Student: How does a small helical protein hold a surface that puts a broad aromatic ring beside both negative and positive charges, with greasy prolines and valines close by? Greasy side chains suit one part and charged ones another, and they have to fit side by side. The target is the toxin CcdB, and these are the two chains.
Target, CcdB: MAQFDVYAPANGTALVVDIQSDVLDGLATRAVIPLVPLQAAPKPIIRLNPMMDVNGIAHSLMTDWMSAVPKSVLGQPVTNLAAHRDSIVSAVDMLVTGI
Starting binder: SEEEFKEAMKDAIEEAEEMLEKVREEGPEAVSSSTIREMLLASKSLFNLYLFGEVSGDEETKKLMKRLIELHSEMREILAEIQ

Co-folded model of the target and the binder:
Amino acid sequence: MAQFDVYAPANGTALVVDIQSDVLDGLATRAVIPLVPLQAAPKPIIRLNPMMDVNGIAHSLMTDWMSAVPKSVLGQPVTNLAAHRDSIVSAVDMLVTGI
Amino acid sequence: SEEEFKEAMKDAIEEAEEMLEKVREEGPEAVSSSTIREMLLASKSLFNLYLFGEVSGDEETKKLMKRLIELHSEMREILAEIQ
């Protein structure tokens, strides 16, 4: 499991992206952010909820719904969003600092 | 239980719809920011249970969650307006 790996939870209409640093892989939990298909997503807040394409389908990054989950509920990754690192990190910075 | 989860979703939806109707009729000053923050927290908690809990993803549950996400968007807008 690596930073920015994307998982499909059991109720697979949404995905989650693991944003936890690889340096912290020893922890029992992962910090994850839901990815919701754009047509089912709330109105985005600029910078907080960037849009990104996941397997050809536009998703909104629901940064304000970030949570910590046990590794055991994640299963196997379906893709990786490292290409969107700057957008994801910027959204997390907005959540934490407001800047 | 799954029945308790669905009932909690229906209750959250009804409460949010009643609050939104009150805001439409009386303006955003009719509700407090603390009330809206509590509703937003409840919707987030239900969404986490939907994703990671041992609840079914049947068609009724998906429909309820879609509605709750829509109401969450409206509640976020109202909170921003009154802050």
């Amino acid at each position: 499991m690596a930073q920015f790996d994307v998982y499909a939870p059991a109720n697979g209409t949404a995905l989650v992206v693991d944003i936890q640093s690889d340096v912290l892989d020893g922890l029992a939990t992962r910090a994850v952010i839901p990815l919701v298909p754009l047509q089912a997503a709330p109105k985005p807040i600029i910078r907080l909820n960037p849009m990104m394409d996941v397997n050809g389908i536009a998703h909104s990054l629901m940064t304000d719904w970030m949570s910590a989950v046990p590794k055991s509920v994640l299963g196997q990754p379906v893709t990786n969003l490292a290409a969107h690192r700057d957008s994801i990190v910027s959204a997390v910075d907005m959540l934490v600092t407001g800047i | 239980s799954e029945e308790e989860f669905k009932e909690a979703m229906k209750d959250a939806i009804e409460e949010a719809e009643e609050m939104l109707e009150k805001v439409r009729e009386e303006g955003p000053e009719a509700v407090s920011s603390s009330t809206i923050r509590e509703m937003l927290l409840a919707s987030k908690s239900l969404f986490n249970l939907y994703l990671f809990g041992e609840v079914s993803g049947d068609e009724e549950t998906k429909k309820l969650m879609k509605r709750l996400i829509e109401l969450h968007s409206e509640m976020r807008e109202i909170l921003a307006e009154i802050q």

Tutor: CcdB is the toxin of a bacterial toxin–antitoxin pair and acts on DNA gyrase. Everything we say here about structure or binding is computed; none of it has been measured. In the starting model, the binder's helix 2 lies over the target's Trp65, Pro34, Pro9 and Val73, while helix 3 reaches Lys43, Asp64 and Asn49. The starting design is our first incumbent.

Student: Take F47A with S56V, one swap on helix 2 and one in the loop after it. Does this variant bind the target less well than the incumbent?

Tutor: Yes, less well, by prediction, so the incumbent stays. Phe47 packs against the target's Pro34 and Trp65, while Ser56 only grazes Asn11. The variant's own placement is uncertain, so its new contacts can't be read. Alanine offers Trp65 much less greasy surface, which may be the reason, though S56V is not tested separately.

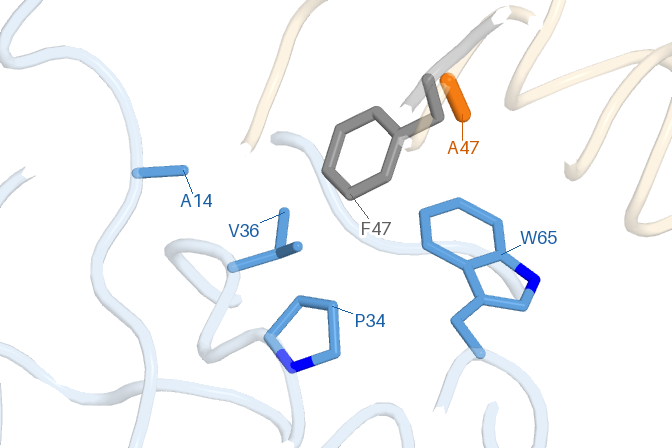
Close-up of F47A, with the old side chain in gray, the new one in orange, and the target's Ala14, Pro34, Val36 and Trp65 in blue. Only one of the repeated predictions is pictured each time, with dashes for its possible hydrogen bonds; the discussion ignores those that don't recur across predictions.

Student: Next is K44G with F52Y, both on helix 2. Does the pair raise, lower or preserve predicted binding?

Tutor: It lowers it, and neither swap is kept. Lys44 lies against Trp65 and its side chain hydrogen-bonds to the backbone of Met66. Phe52 sits among the target's Pro9, Val69 and Val73. Glycine gives up the lysine's contacts, and tyrosine brings a polar hydroxyl to a greasy spot. Either could hurt, and this variant can't separate them.

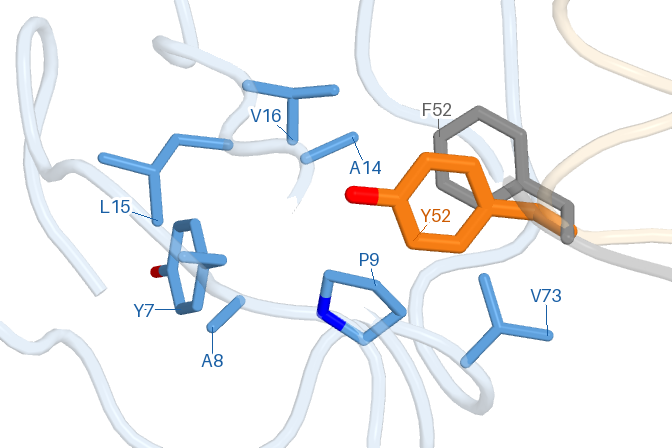
Close-up of F52Y beside the target's Tyr7, Ala8, Pro9, Ala14, Leu15, Val16 and Val73.

Student: Now N48S on helix 2 with E77K on helix 3. Would you expect them to loosen this binder's hold on the target?

Tutor: Yes, the predicted hold loosens, and the incumbent stands. Asn48 makes only slight contact with Trp65 and Ser67, but Glu77 forms a salt bridge with the target's Lys43. Lysine at 77 would set like charge against like, a plausible cause. N48S came along too, so the blame isn't proven.

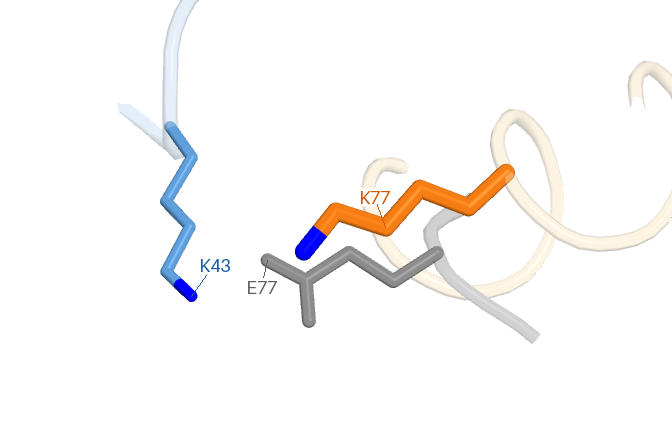
Close-up of E77K beside the target's Lys43.

Student: Here is a triple on helix 2: K44G, N48G and L51V. Is predicted binding impaired?

Tutor: Not at all; it's enhanced, and all three swaps carry forward. The binder settles into a shifted pose. Gly44 only brushes Asp64 through Ser67, Gly48 grazes Ser67, and Val51 loses Leu51's packing on Pro9 and Pro34. The backbone hydrogen bonds from Tyr50 and Val55 to Asn11 go as well. In exchange, the binder's Arg37 now packs on Leu95 and its side chain hydrogen-bonds to the backbone of Met94 and Leu95. Perhaps the smaller side chains allow the shift, but the three swaps can't be ranked.

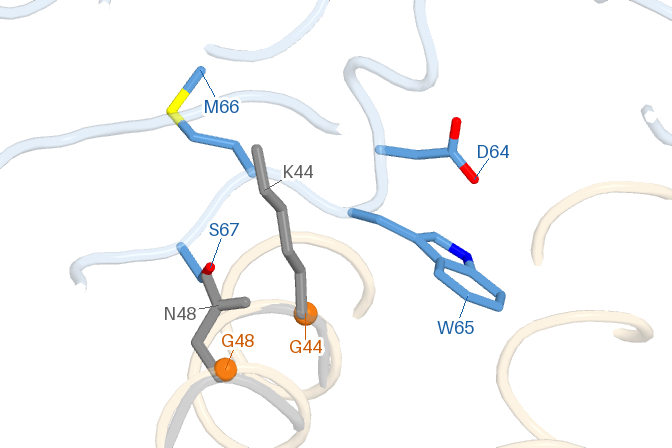
Close-up of K44G and N48G, the old binder laid onto the new pose, near the target's Asp64, Trp65, Met66 and Ser67.

Student: So the incumbent now has Gly44, Gly48 and Val51. Add S34A and L46F, also on helix 2. Does that variant bind less well than the incumbent?

Tutor: No, it's predicted to bind better, and both swaps stay. Neither position touches the target steadily, before or after. What changes is elsewhere: the binder's Phe52 gains packing on Val16, and Ile69 on Trp65. The effect must be indirect, and the contacts don't show how it arises or which swap matters.

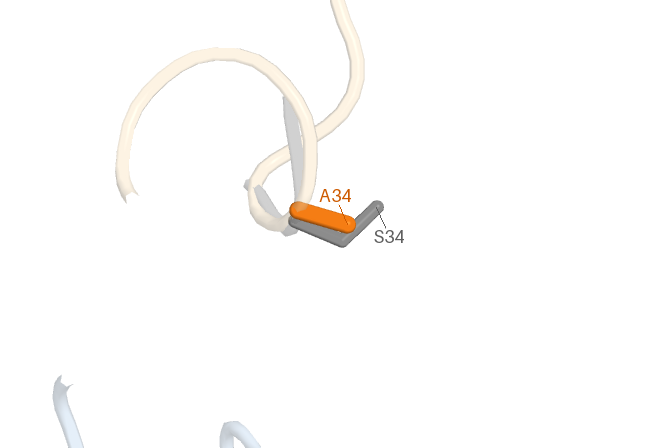
Close-up of S34A, with no target residue near enough to be drawn.

Student: Try R37Y on helix 2 with A80K on helix 3. Does this raise, lower or preserve predicted binding?

Tutor: It lowers it by a wide margin, so the incumbent is unchanged. Arg37's side chain hydrogen-bonds to the backbone of Leu95 and its neighbors and packs on Leu95 and Gly98. Ala80 just grazes Ile45. Tyrosine has no charge and fewer groups for hydrogen bonding, so it may not replace the arginine. A80K still muddies the reading.

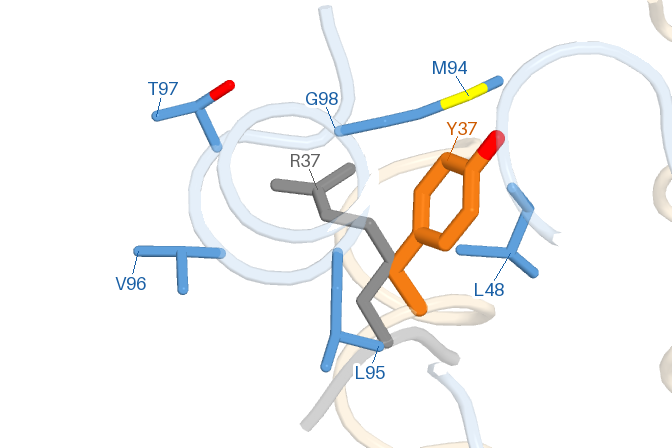
Close-up of R37Y, from the variant that also carries A80K, near the target's Leu48, Met94, Leu95, Val96, Thr97 and Gly98.

Student: Then take R37Y by itself. Would you expect it to loosen the hold?

Tutor: Yes, it loosens greatly in the prediction, and Arg37 stays. Tyr37 alone is enough to cause a large loss, which fits the idea that arginine's several hydrogen bonds to the target's backbone matter here. What A80K does on its own remains unknown.

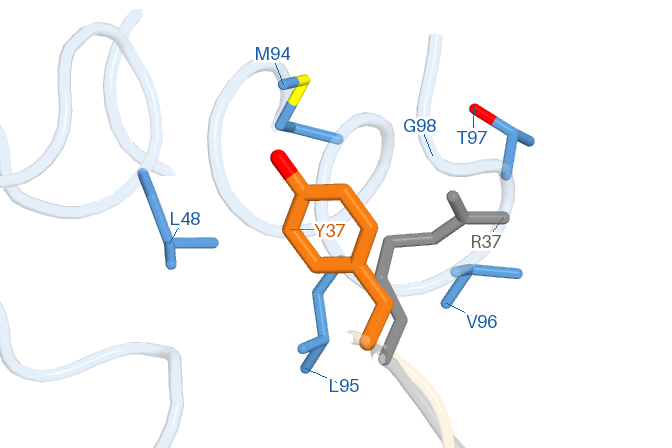
Close-up of R37Y as a single swap, near the target's Leu48, Met94, Leu95, Val96, Thr97 and Gly98.

Student: On to helix 3, with R76E. Is predicted binding impaired?

Tutor: Yes, badly impaired, and the swap is dropped. Arg76 forms a salt bridge with the target's Asp64, hydrogen-bonds to Asn49 and the backbone of Lys43, and packs on Ile45. Glutamate reverses the charge, so it would probably repel Asp64 where arginine attracts it.

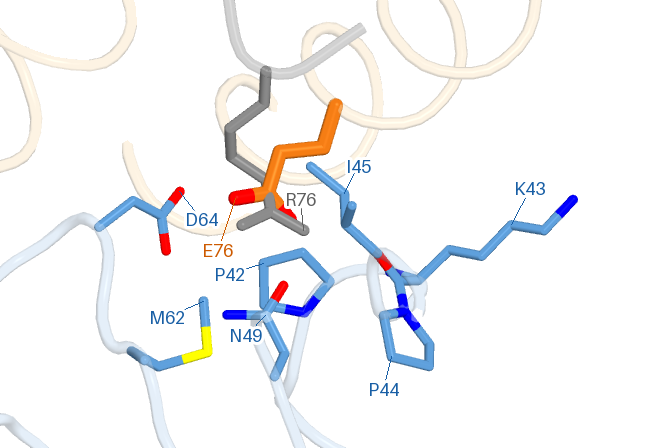
Close-up of R76E near the target's Pro42, Lys43, Pro44, Ile45, Asn49, Met62 and Asp64.

Student: One turn earlier on that helix is H72W. Does this variant bind less well than the incumbent?

Tutor: Yes, far less well, by prediction, so His72 remains. The histidine hydrogen-bonds to Asp64 and lies against both Asp64 and Trp65. Tryptophan is much larger, and its bulk may not fit where histidine does, although the variant's pose is too uncertain to show that directly.

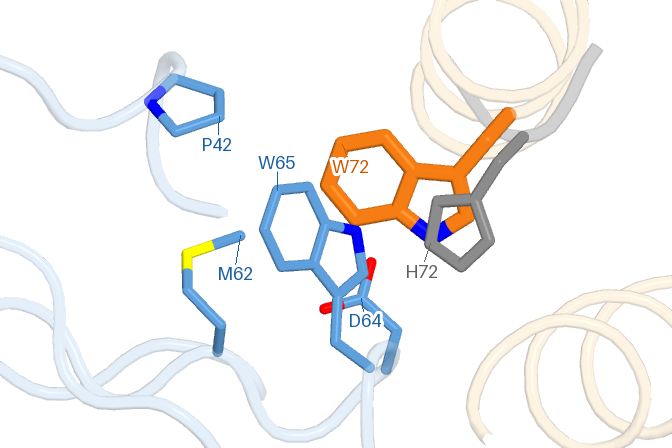
Close-up of H72W near the target's Pro42, Met62, Asp64 and Trp65.

Student: Now S45A on helix 2 together with R76I on helix 3. Does the pair raise, lower or preserve predicted binding?

Tutor: It lowers it sharply, and neither swap is kept. Ser45 makes only light contact with Met66 and Ser67, whereas Arg76 has the rich set of contacts we just met. Isoleucine can't form a salt bridge with Asp64 or make side-chain hydrogen bonds, so it's the likelier culprit, but S45A isn't cleared.

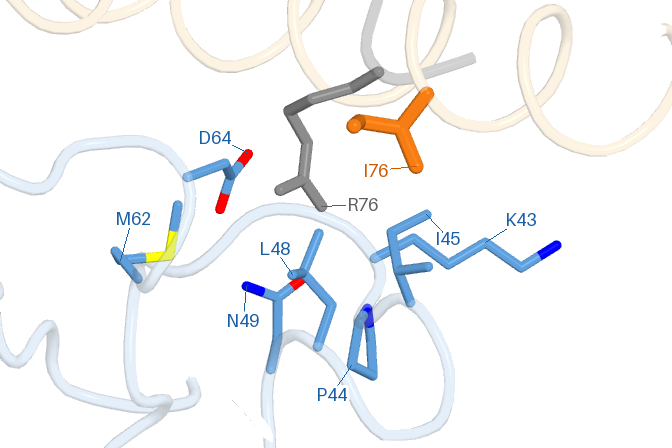
Close-up of R76I near the target's Lys43, Pro44, Ile45, Leu48, Asn49, Met62 and Asp64.

Student: Consider L49M on helix 2. Would you expect it to loosen the hold?

Tutor: No, it tightens it considerably in the prediction, and Met49 joins the incumbent. Leu49 has no steady contact with the target. Met49 packs on Pro70, and the binder's Glu54 now does too. Methionine's longer, flexible greasy chain may simply reach farther. As the only swap here, it earns the credit.

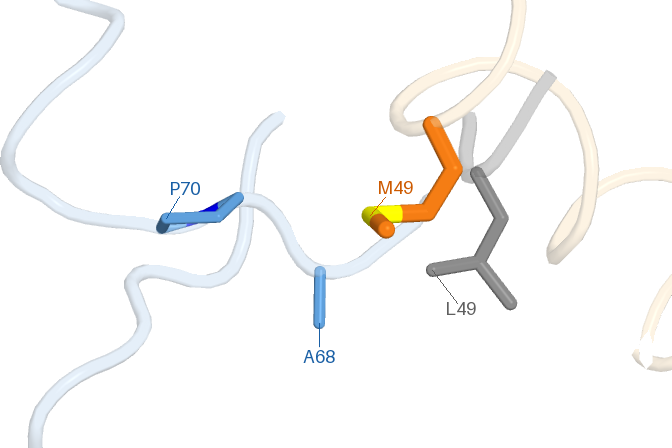
Close-up of L49M near the target's Ala68 and Pro70.

Student: With Met49 in place, try L40K on helix 2. Is predicted binding impaired?

Tutor: Yes, severely, and Leu40 stays. The leucine only skims the target's Asp64. A lysine might even be drawn to that negative charge, so the known contacts don't explain so large a loss.

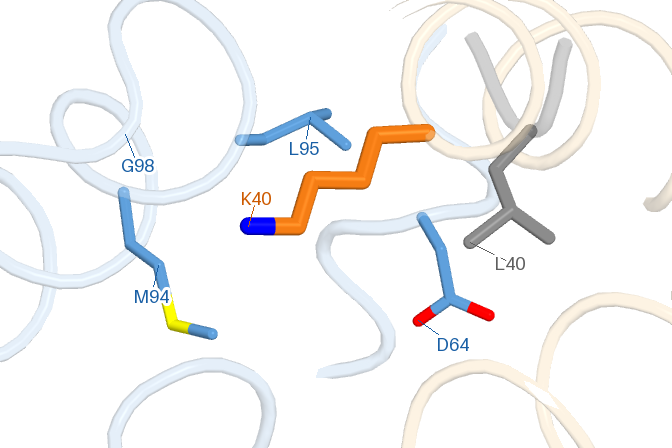
Close-up of L40K, laid onto the earlier design's pose, near the target's Asp64, Met94, Leu95 and Gly98.

Student: Return to position 72 with H72Y. Does this variant bind less well than the incumbent?

Tutor: Yes, far less well, by prediction, so the histidine is kept again. Tyrosine is aromatic and can hydrogen-bond, yet it does not stand in for His72 beside Asp64 and Trp65. Like tryptophan, it is larger than histidine, so size is one reason that fits both results.

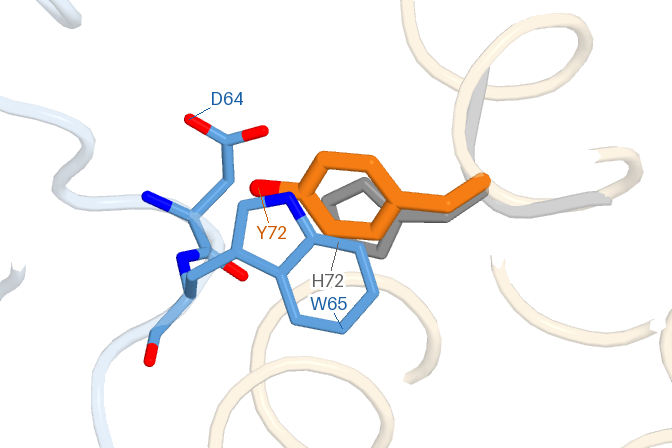
Close-up of H72Y, laid onto the earlier design's pose, near the target's Asp64 and Trp65.

Student: A triple next: R37N on helix 2, R76K on helix 3 and Q83L at the chain's end. Does it raise, lower or preserve predicted binding?

Tutor: It lowers it greatly, and all three are dropped. Arg37 still holds the backbone of Leu95, and Arg76 still bridges to Asp64. Gln83 only skims Ile45, Ile46 and Met94. Asparagine is much shorter than arginine, while lysine keeps the charge but has fewer hydrogen-bonding groups. Either loss could contribute, and the variant doesn't say how much.

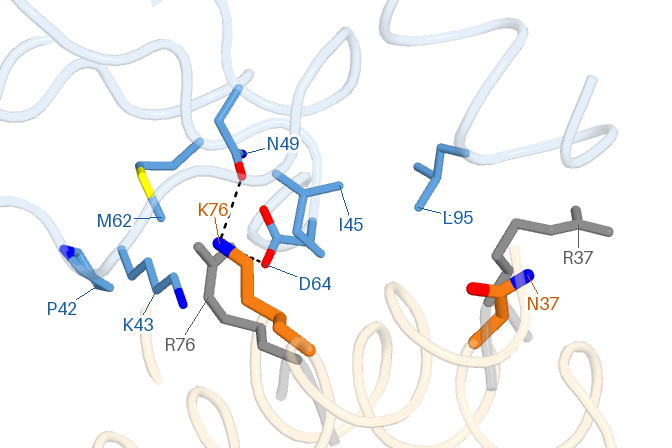
Close-up of R76K and R37N near the target's Pro42, Lys43, Ile45, Asn49, Met62, Asp64 and Leu95.

Student: Back to position 47, this time with F47I. Would you expect it to loosen the hold?

Tutor: No, the predicted hold tightens, and Ile47 is carried forward. Phe47 packs on Pro34 and Trp65; Ile47 keeps only Trp65. Elsewhere, Leu41 gains packing on Leu95, and the backbones of Ser45 and Met49 hydrogen-bond to Ser67. Gly48 loses its own backbone bond to Ser67, and Phe52 leaves Val69 and Val73. Isoleucine may be greasy enough for Trp65 yet compact enough to permit this rearrangement.

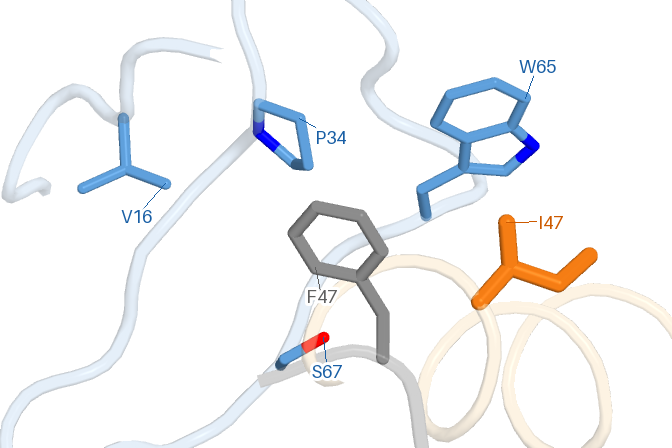
Close-up of F47I near the target's Val16, Pro34, Trp65 and Ser67.

Student: And G44S, on the same helix? Is predicted binding impaired?

Tutor: Yes, heavily impaired, so Gly44 stays. That's puzzling, because Ser44 packs on Trp65 and its side chain hydrogen-bonds to the backbone of Met66, where glycine only brushes past. Meanwhile Arg37 loses Gly98, Leu41 loses Leu95, and Ser45's backbone loses Ser67. Those losses may matter more, but the contacts don't settle it.

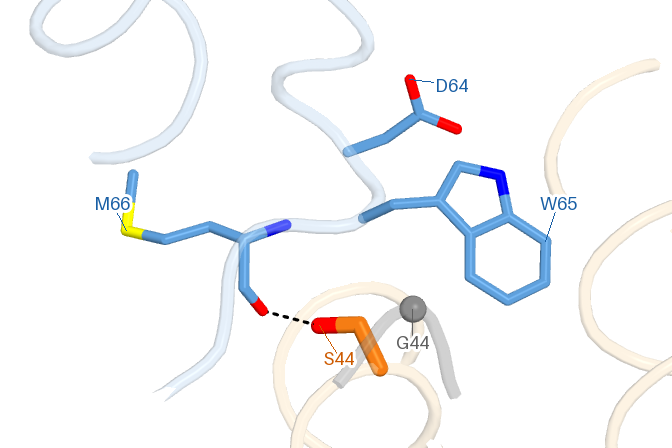
Close-up of G44S near the target's Asp64, Trp65 and Met66.

Student: Which design is the overall best, then?

Tutor: It's the incumbent with S34A, K44G, L46F, F47I, N48G, L49M and L51V, predicted to bind far better than the start.
Final binder: SEEEFKEAMKDAIEEAEEMLEKVREEGPEAVSSATIREMLLASGSFIGMYVFGEVSGDEETKKLMKRLIELHSEMREILAEIQ

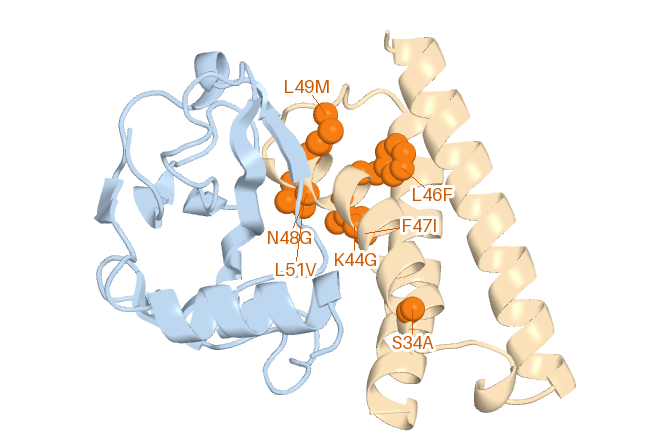
The whole final complex, target pale blue and binder pale orange, with side chains that differ from the start as orange spheres.

Student: What does this target want from a binder?

Tutor: The predictions favor long, positively charged arginines at 37 and 76. Arg37 holds the backbone of Leu95; Arg76 holds Asp64, Asn49 and the backbone of Lys43. Tyr37 and Glu76 each fail alone, while Asn37, Ile76 and Lys76 were tried only in company. Between them, His72 suits Asp64 and Trp65, and larger aromatics are best avoided.

Facing Trp65, position 47 favors a mid-sized greasy side chain: isoleucine over phenylalanine, and probably not alanine. Phe52 fills a greasy pocket of Tyr7, Ala8, Pro9, Val16 and Leu74, so a polar hydroxyl there looks risky, though F52Y was never tried alone. Val51 packs on Ala14, Pro34 and Trp65, but it arrived with two other swaps.

Methionine is favored at 49, even though its contact with Pro70 is absent from the final model, where its backbone bonds to Ser67 instead. Keep Gly44 small in this pose, since even serine costs a lot, and keep Leu40 greasy, although the contacts explain neither fully. The broader lesson is to judge a swap by the whole interface, because a new local contact can come with a worse prediction.